Scientist: An aspartate sits on a helix of our target, just before a glycine, and the binder meets it with an arginine. The target is a DUF3718 domain-containing protein from an unclassified Aliiglaciecola, and the binder is a 92-residue helical minibinder.

Target sequence: MIRKLFIILTFVMINVFYASNAKGDINTALNSLCAIVASDDYSNLQQKLTEMRTQYRLKLQHYYDGISCGGQSLIRTALLNEAHHTAQLLMKNLPKSKLTAPERDGKTLRQWINEKNLMGTPSSDVLSNQL

Starting binder: SEEEQAERDAAKMAFLLQIFKNAASNRAAAIKDPKLREKFKRKASEIYNRVVEAHKAKGGKMPLEEFMELASDAHDELNDVFQEVLEEQAAL

This is the structural model for those sequences.
Amino acid sequence: MIRKLFIILTFVMINVFYASNAKGDINTALNSLCAIVASDDYSNLQQKLTEMRTQYRLKLQHYYDGISCGGQSLIRTALLNEAHHTAQLLMKNLPKSKLTAPERDGKTLRQWINEKNLMGTPSSDVLSNQL
Amino acid sequence: SEEEQAERDAAKMAFLLQIFKNAASNRAAAIKDPKLREKFKRKASEIYNRVVEAHKAKGGKMPLEEFMELASDAHDELNDVFQEVLEEQAAL
Repeated sequence: MIRKLFIILTFVMINVFYASNAKGDINTALNSLCAIVASDDYSNLQQKLTEMRTQYRLKLQHYYDGISCGGQSLIRTALLNEAHHTAQLLMKNLPKSKLTAPERDGKTLRQWINEKNLMGTPSSDVLSNQL
Repeated sequence: SEEEQAERDAAKMAFLLQIFKNAASNRAAAIKDPKLREKFKRKASEIYNRVVEAHKAKGGKMPLEEFMELASDAHDELNDVFQEVLEEQAAL
């Protein structure tokens, strides 16, 4: 038992080291995304997505599922704030498989939009066009 | 320099691993049945460990592009497992 605990602690310490360093830098960068999206700041969002793609070779699909804005995905954050331009940009930068997949609450974007009575908005139309 | 590039690549790999852990945690919170939630967590840990072990098998020198594809495949598998668990939960 004690030997297994030491091995587990050593393995966890190595993983924590990597995760802690990346988490600190990543969390700082990702916090700005929530505010940028919620404020419908298309220009800043485009710049940030381009920076991630060109400097870090990371596409939105690589980090979308790991971002939470007060418990919401980036697209839902945009929709809840009527941020139609950032919603459009986010949807254009994701594959259809992400746009049709259940999100963290088990509901697809379409199902969630219907439940929130957001049908008929510009953002709802953009989702339909991307699908 | 090569050392600076290797450090940037390692940071990107750590970022991708943290993103996977976040995605798994966020999805686990949505599974109401405790037994299925633990099944999901176990499967997510298995996926995570396979990514880490594949990187170790290359001596920690896996090219970043290969690691990014491995991480992308891991996210796809995680989502497939999540959908399976949600279907099992709906059948209860």

How do they fit together?

Colleague: All the structures here are computed, and every verdict on binding comes from a prediction, with nothing measured. That pair is a salt bridge between target D65 and binder R27. The binder's first helix makes the main contacts, with F15, L16 and I19 covering a hydrophobic patch formed by the target's I26, L58 and Y63. Binder N22 hydrogen-bonds to the backbone of target G66.

Scientist: What does K56R do, in the binder's second helix?

Colleague: It ranks about the same, so the parent sequence, meaning the best so far, stays. Neither lysine nor arginine keeps a steady contact with the target, and the charge is conserved. Binder R27 gains a hydrogen bond to the backbone of target P102, with no evident benefit.

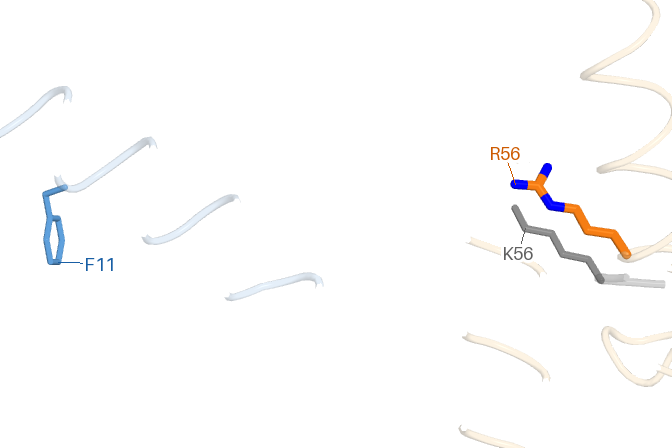
K56R near target F11, with the old side chain in gray, the new one in orange and the target in blue. Each close-up shows one of several predicted models, with close polar atoms joined by dashes; the text goes by what most predictions agree on, which may be fewer bonds.

Scientist: And H75L, in the third helix?

Colleague: The modelled interaction gets much stronger, and this becomes the parent sequence. Histidine only grazes target H62 and D65, and leucine is just as lightly engaged with those and with Q61 and K98. The binder shifts, though: its D76 forms a salt bridge with target K98, its K12 meets target I26, and its L86 reaches target G106. The gain may come from how leucine lets the helix settle.

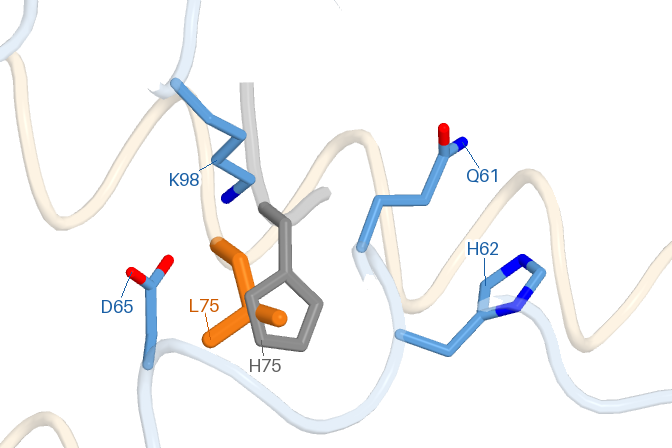
H75L with target Q61, H62, D65 and K98.

Scientist: What about adding a hydroxyl in the first helix, with F15Y?

Colleague: That variant ranks far lower. Phenylalanine lies against the target's I26, L30, L58 and Y63. Tyrosine keeps the first two and touches N27, but leaves L58 and Y63. The binder moves, losing hydrogen bonds from its N22 to target G66 and from its N79 to target D65. A hydroxyl is probably hard to accommodate in this greasy patch.

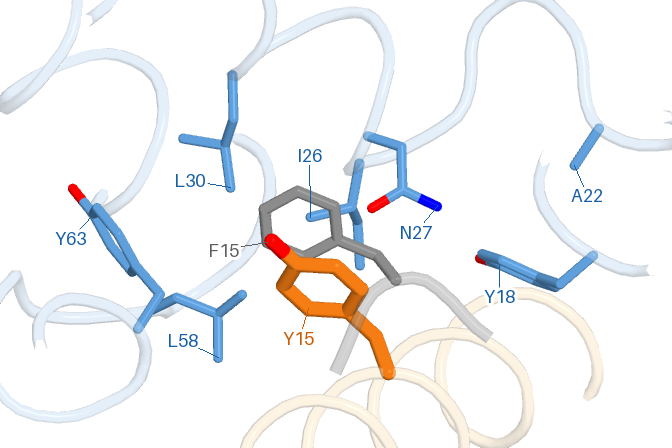
F15Y with target residues including I26, N27, L30, L58 and Y63.

Scientist: How does K12Y fare, a turn earlier?

Colleague: The modelled interaction gets weaker. Both side chains rest on target I26 and Y56, and tyrosine even adds a hydrogen bond to the backbone of target Q55. These contacts don't explain the drop, and they show that an extra hydrogen bond need not improve a design.

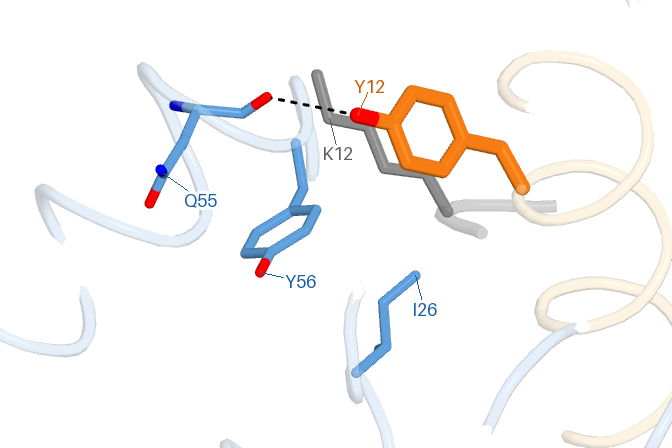
K12Y with target I26, Q55 and Y56.

Scientist: Suppose position 15 stays hydrophobic but shrinks, with F15L.

Colleague: It ranks much lower. Leucine holds on to target I26 and L30 but no longer reaches L58 or Y63, and binder N22 loses its grip on target G66. New contacts from binder K12 and M68 don't compensate. Leucine seems too small to span the patch as the ring does.

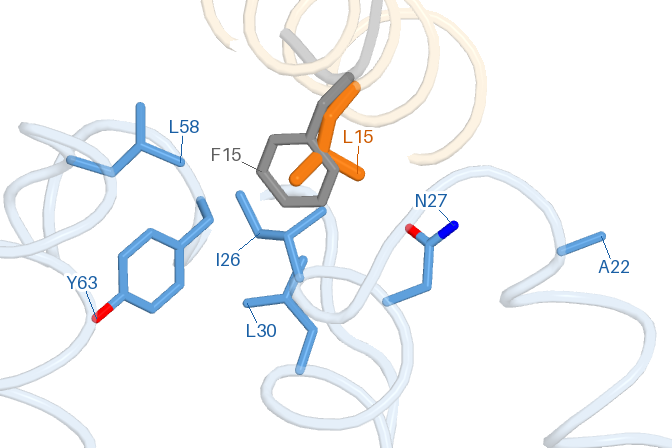
F15L with target residues including I26, L30, L58 and Y63.

Scientist: And the reverse swap next door, L16F?

Colleague: The modelled interaction gets much weaker. Leucine touches target L58 and H62, while phenylalanine trades H62 for Y56. As the binder shifts, its F15 comes off target Y63 and its I19 off target G66. The larger ring appears to make room at its neighbours' expense.

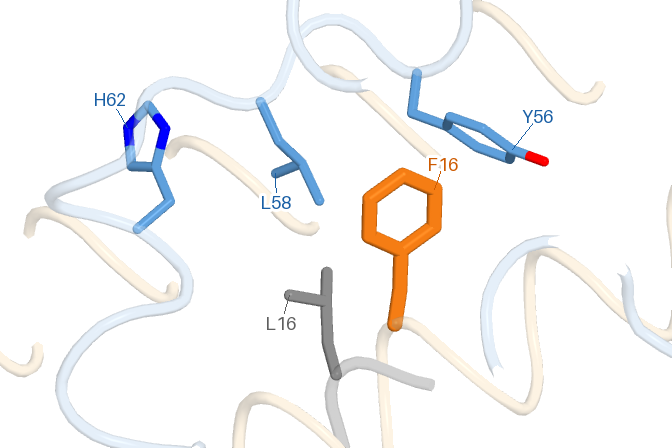
L16F with target Y56, L58 and H62.

Scientist: Binder A23 faces the aspartate. What happens with A23R?

Colleague: It falls far down the ranking. Alanine sits right against target D65, and with arginine the prediction finds no reliable placement for the binder. Opposite charges look attractive, but there is probably too little space for so long a side chain.

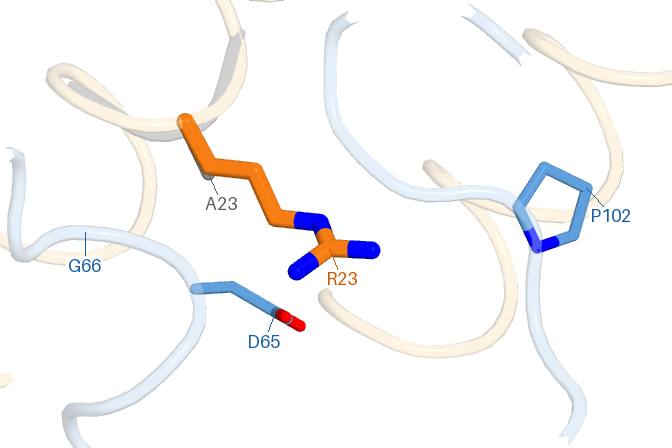
A23R laid onto the parent sequence's pose, with target D65, G66 and P102.

Scientist: What does M68W do in the third helix?

Colleague: This variant ranks far lower. Methionine leans on target L58. Tryptophan instead lies against target R57 and hydrogen-bonds to the backbone of Y56 and R57. The binder is displaced, and although it picks up other contacts, its F15 leaves target Y63 and its I19 leaves target G66. The bulky ring may cost more along the first helix than it earns locally.

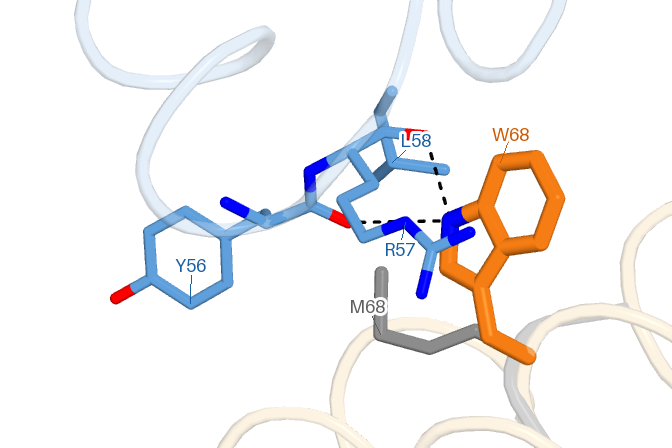
M68W with target Y56, R57 and L58, the old binder laid onto the new pose.

Scientist: And a positive charge at position 75, with L75K?

Colleague: The modelled interaction is much weaker. Leucine sits lightly beside the target's Q61, H62, D65 and K98, whereas the lysine variant has no dependable pose. Repulsion from K98 could contribute, but there are no trustworthy new contacts to check that against.

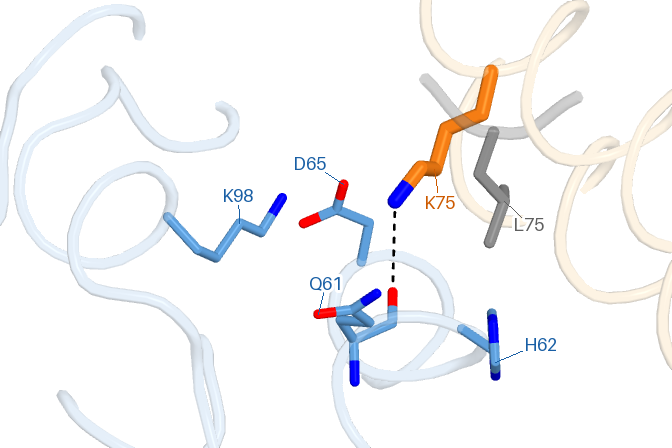
L75K with target Q61, H62, D65 and K98.

Scientist: What about Y48I, in the second helix?

Colleague: It ranks much lower. Neither residue touches the target consistently, yet the binder shifts. Its F15 moves from target Y63 toward M52 and Y56, and its I19 loses target G66. The effect looks indirect, perhaps because tyrosine helps hold the binder's helices in position.

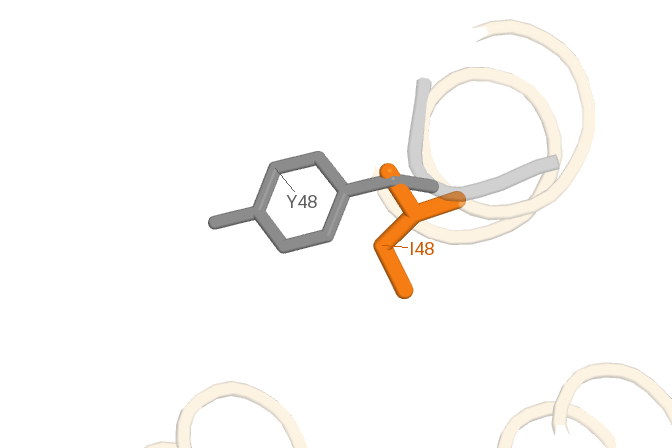
Y48I, the old binder laid onto the new pose, with no target residue close enough to draw.

Scientist: How about L17V, back in the first helix?

Colleague: The modelled interaction gets weaker. Again neither side chain has a lasting target contact, but the pose moves, and binder F82 and L86 both leave target G106. Valine is shorter than leucine and less suited to a helix, so it may disturb the binder's own packing.

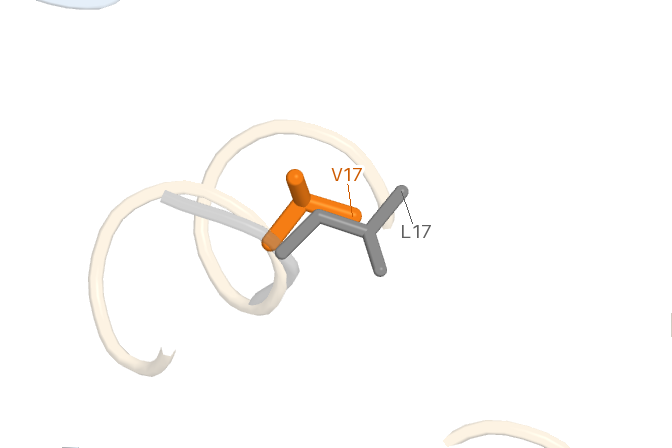
L17V, the old binder laid onto the new pose, with no target residue near enough to show.

Scientist: And removing a methyl group, with A14G?

Colleague: The ranking is essentially unchanged, and the parent sequence stays. Although A14 touches target Y18 in the starting design, it has no steady contact in the parent sequence, and neither does glycine. The methyl apparently contributes little here.

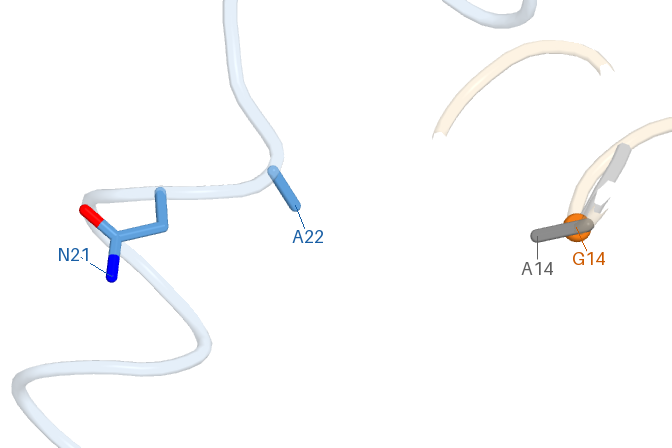
A14G with target N21 and A22.

Scientist: What does E65D do in the binder's third helix?

Colleague: The modelled interaction holds level, so this change isn't kept. Glutamate and aspartate both form a salt bridge with target R57, which binder M68 now also touches. Either length of acidic side chain seems to serve.

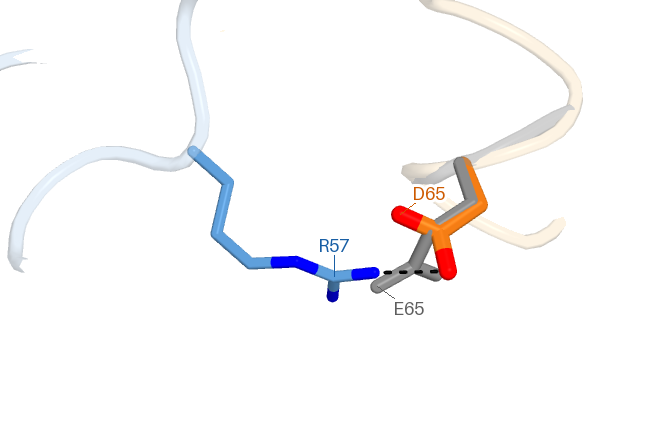
E65D with target R57, the old binder laid onto the new pose.

Scientist: Arginine reaches further than lysine. How does L75R come out?

Colleague: It ranks far below the parent sequence. Where leucine makes only glancing contact, arginine presses on target L58 and H62 and hydrogen-bonds to the backbone of R57. The binder shifts, breaking the salt bridge from its D76 to target K98 and pulling its I19 off target G66. Taken with lysine, this suggests a long, positive side chain suits the spot poorly.

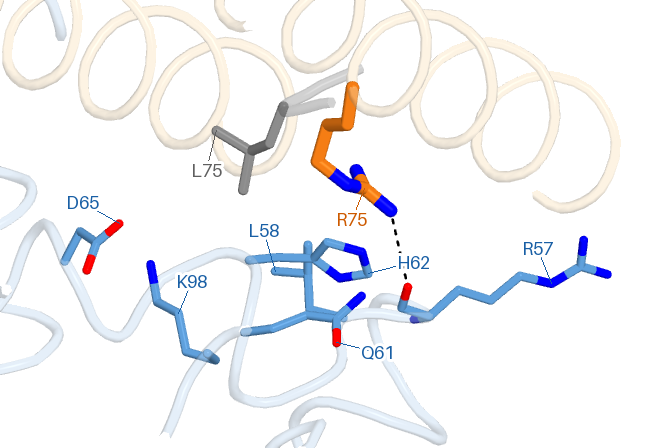
L75R with target R57, L58, Q61, H62, D65 and K98.

Scientist: And a larger ring at position 15, with F15W?

Colleague: The modelled interaction gets much weaker. Tryptophan touches the same target residues as phenylalanine: I26, L30, L58 and Y63. Elsewhere, binder M68 gains target R57 and binder F82 loses target R104, which hardly explains so large a drop. Since tyrosine and leucine also rank far lower, the patch probably selects for phenylalanine's particular size and nonpolar shape.

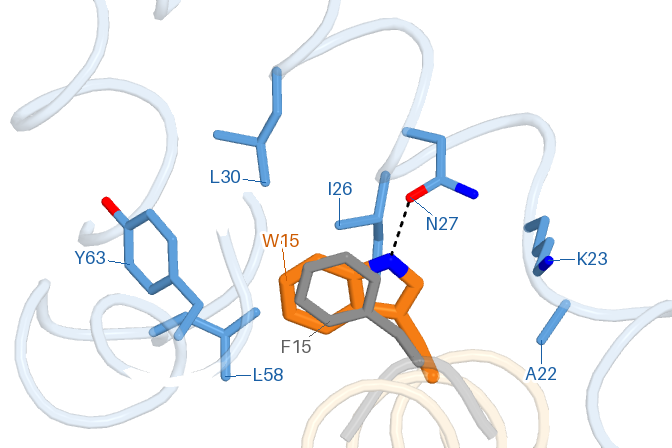
F15W with target residues including I26, L30, L58 and Y63.

Scientist: What happens with I19R, one turn along?

Colleague: That variant ranks far lower. Isoleucine nestles against target Y63 and G66, while arginine leaves the binder without a credible predicted placement. Burying a charge against an aromatic ring and a glycine is likely to be costly.

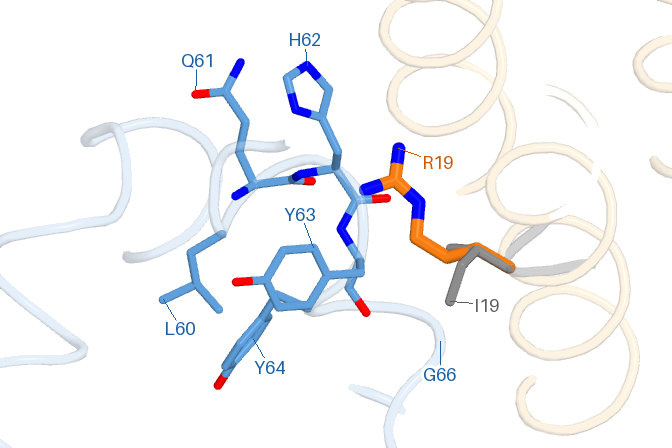
I19R laid onto the parent sequence's pose, with target residues including H62, Y63 and G66.

Scientist: And a polar side chain at position 68, with M68Q?

Colleague: It ranks higher and becomes the parent sequence, keeping L75. Methionine's contact with target L58 gives way to glutamine lying along target Y56 and R57 and hydrogen-bonding to the backbone of Q55. Tryptophan also bonds to the backbone here, so that alone isn't enough, and glutamine's slimmer shape may matter. The binder adopts a different pose, so the gain may not be purely local.

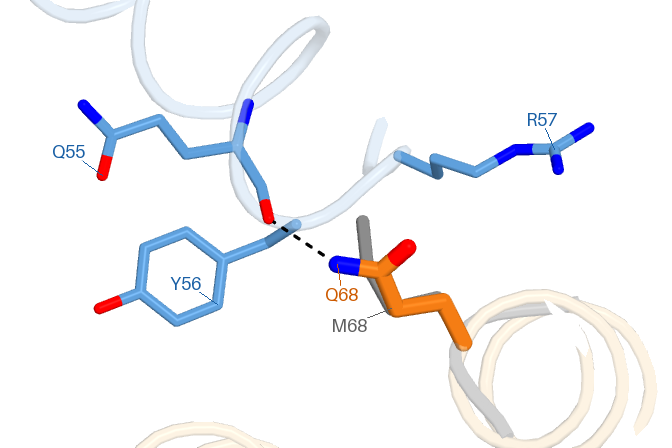
M68Q with target Q55, Y56 and R57, the old binder laid onto the new pose.

Scientist: What does R27Q do to the pairing with the aspartate?

Colleague: The modelled interaction gets stronger, and the change is carried forward. Arginine forms a salt bridge with target D65 but also lies near the positive K98. Glutamine stays against D65 and hydrogen-bonds to it, plausibly keeping a useful contact while shedding the repulsion. Binder A30 also gains target E103, and binder N79 bonds to the backbone of target Q61.

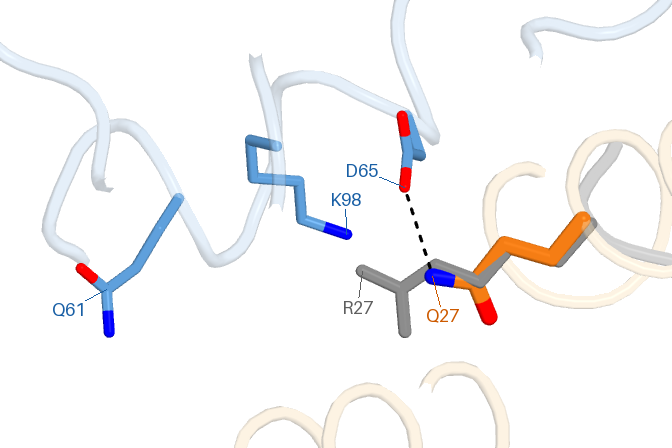
R27Q with target Q61, D65 and K98.

Scientist: Which design comes out best overall?

Colleague: The one carrying H75L+M68Q+R27Q. It ranks far above the start, and its interface is predicted with confidence.

Final binder: SEEEQAERDAAKMAFLLQIFKNAASNQAAAIKDPKLREKFKRKASEIYNRVVEAHKAKGGKMPLEEFQELASDALDELNDVFQEVLEEQAAL

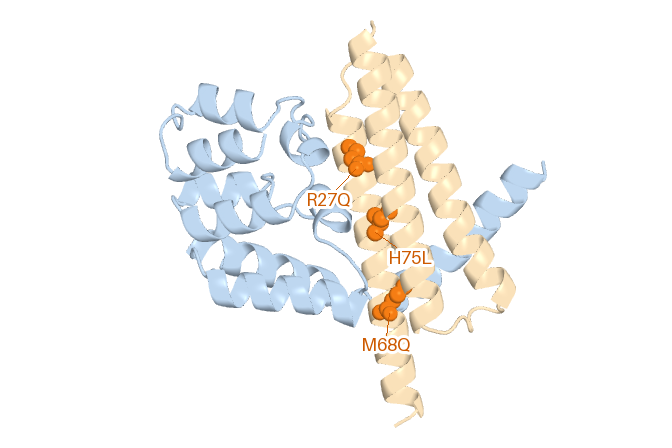
The final complex, with the target in pale blue, the binder in pale orange and the changed side chains as orange spheres.

Scientist: So what does this target want from a binder?

Colleague: The predictions favor a closely fitted hydrophobic face on the first helix, with phenylalanine at 15, leucine at 16 and isoleucine at 19. In the final pose, F15 meets the target's I26, A29, M52 and Y56, L16 meets Y56 and L58, and I19 meets Y63. Lysine is preferred to tyrosine at 12.

Around target D65 and G66, they favor a small residue at binder position 23 and neutral amides, with binder N22 and N26 bonding to the backbone and Q27 to D65. On the third helix, they favor glutamine at 68 and leucine at 75, the latter against target H62. Binder D76 and N79 add hydrogen bonds to target H62 and K98, respectively.

They argue against extra bulk at binder positions 15, 16 and 68, and against long, positive side chains at 19, 23 and 75. Binder L17 and Y48 are also best kept, since replacing either shifts the pose and weakens the modelled interaction.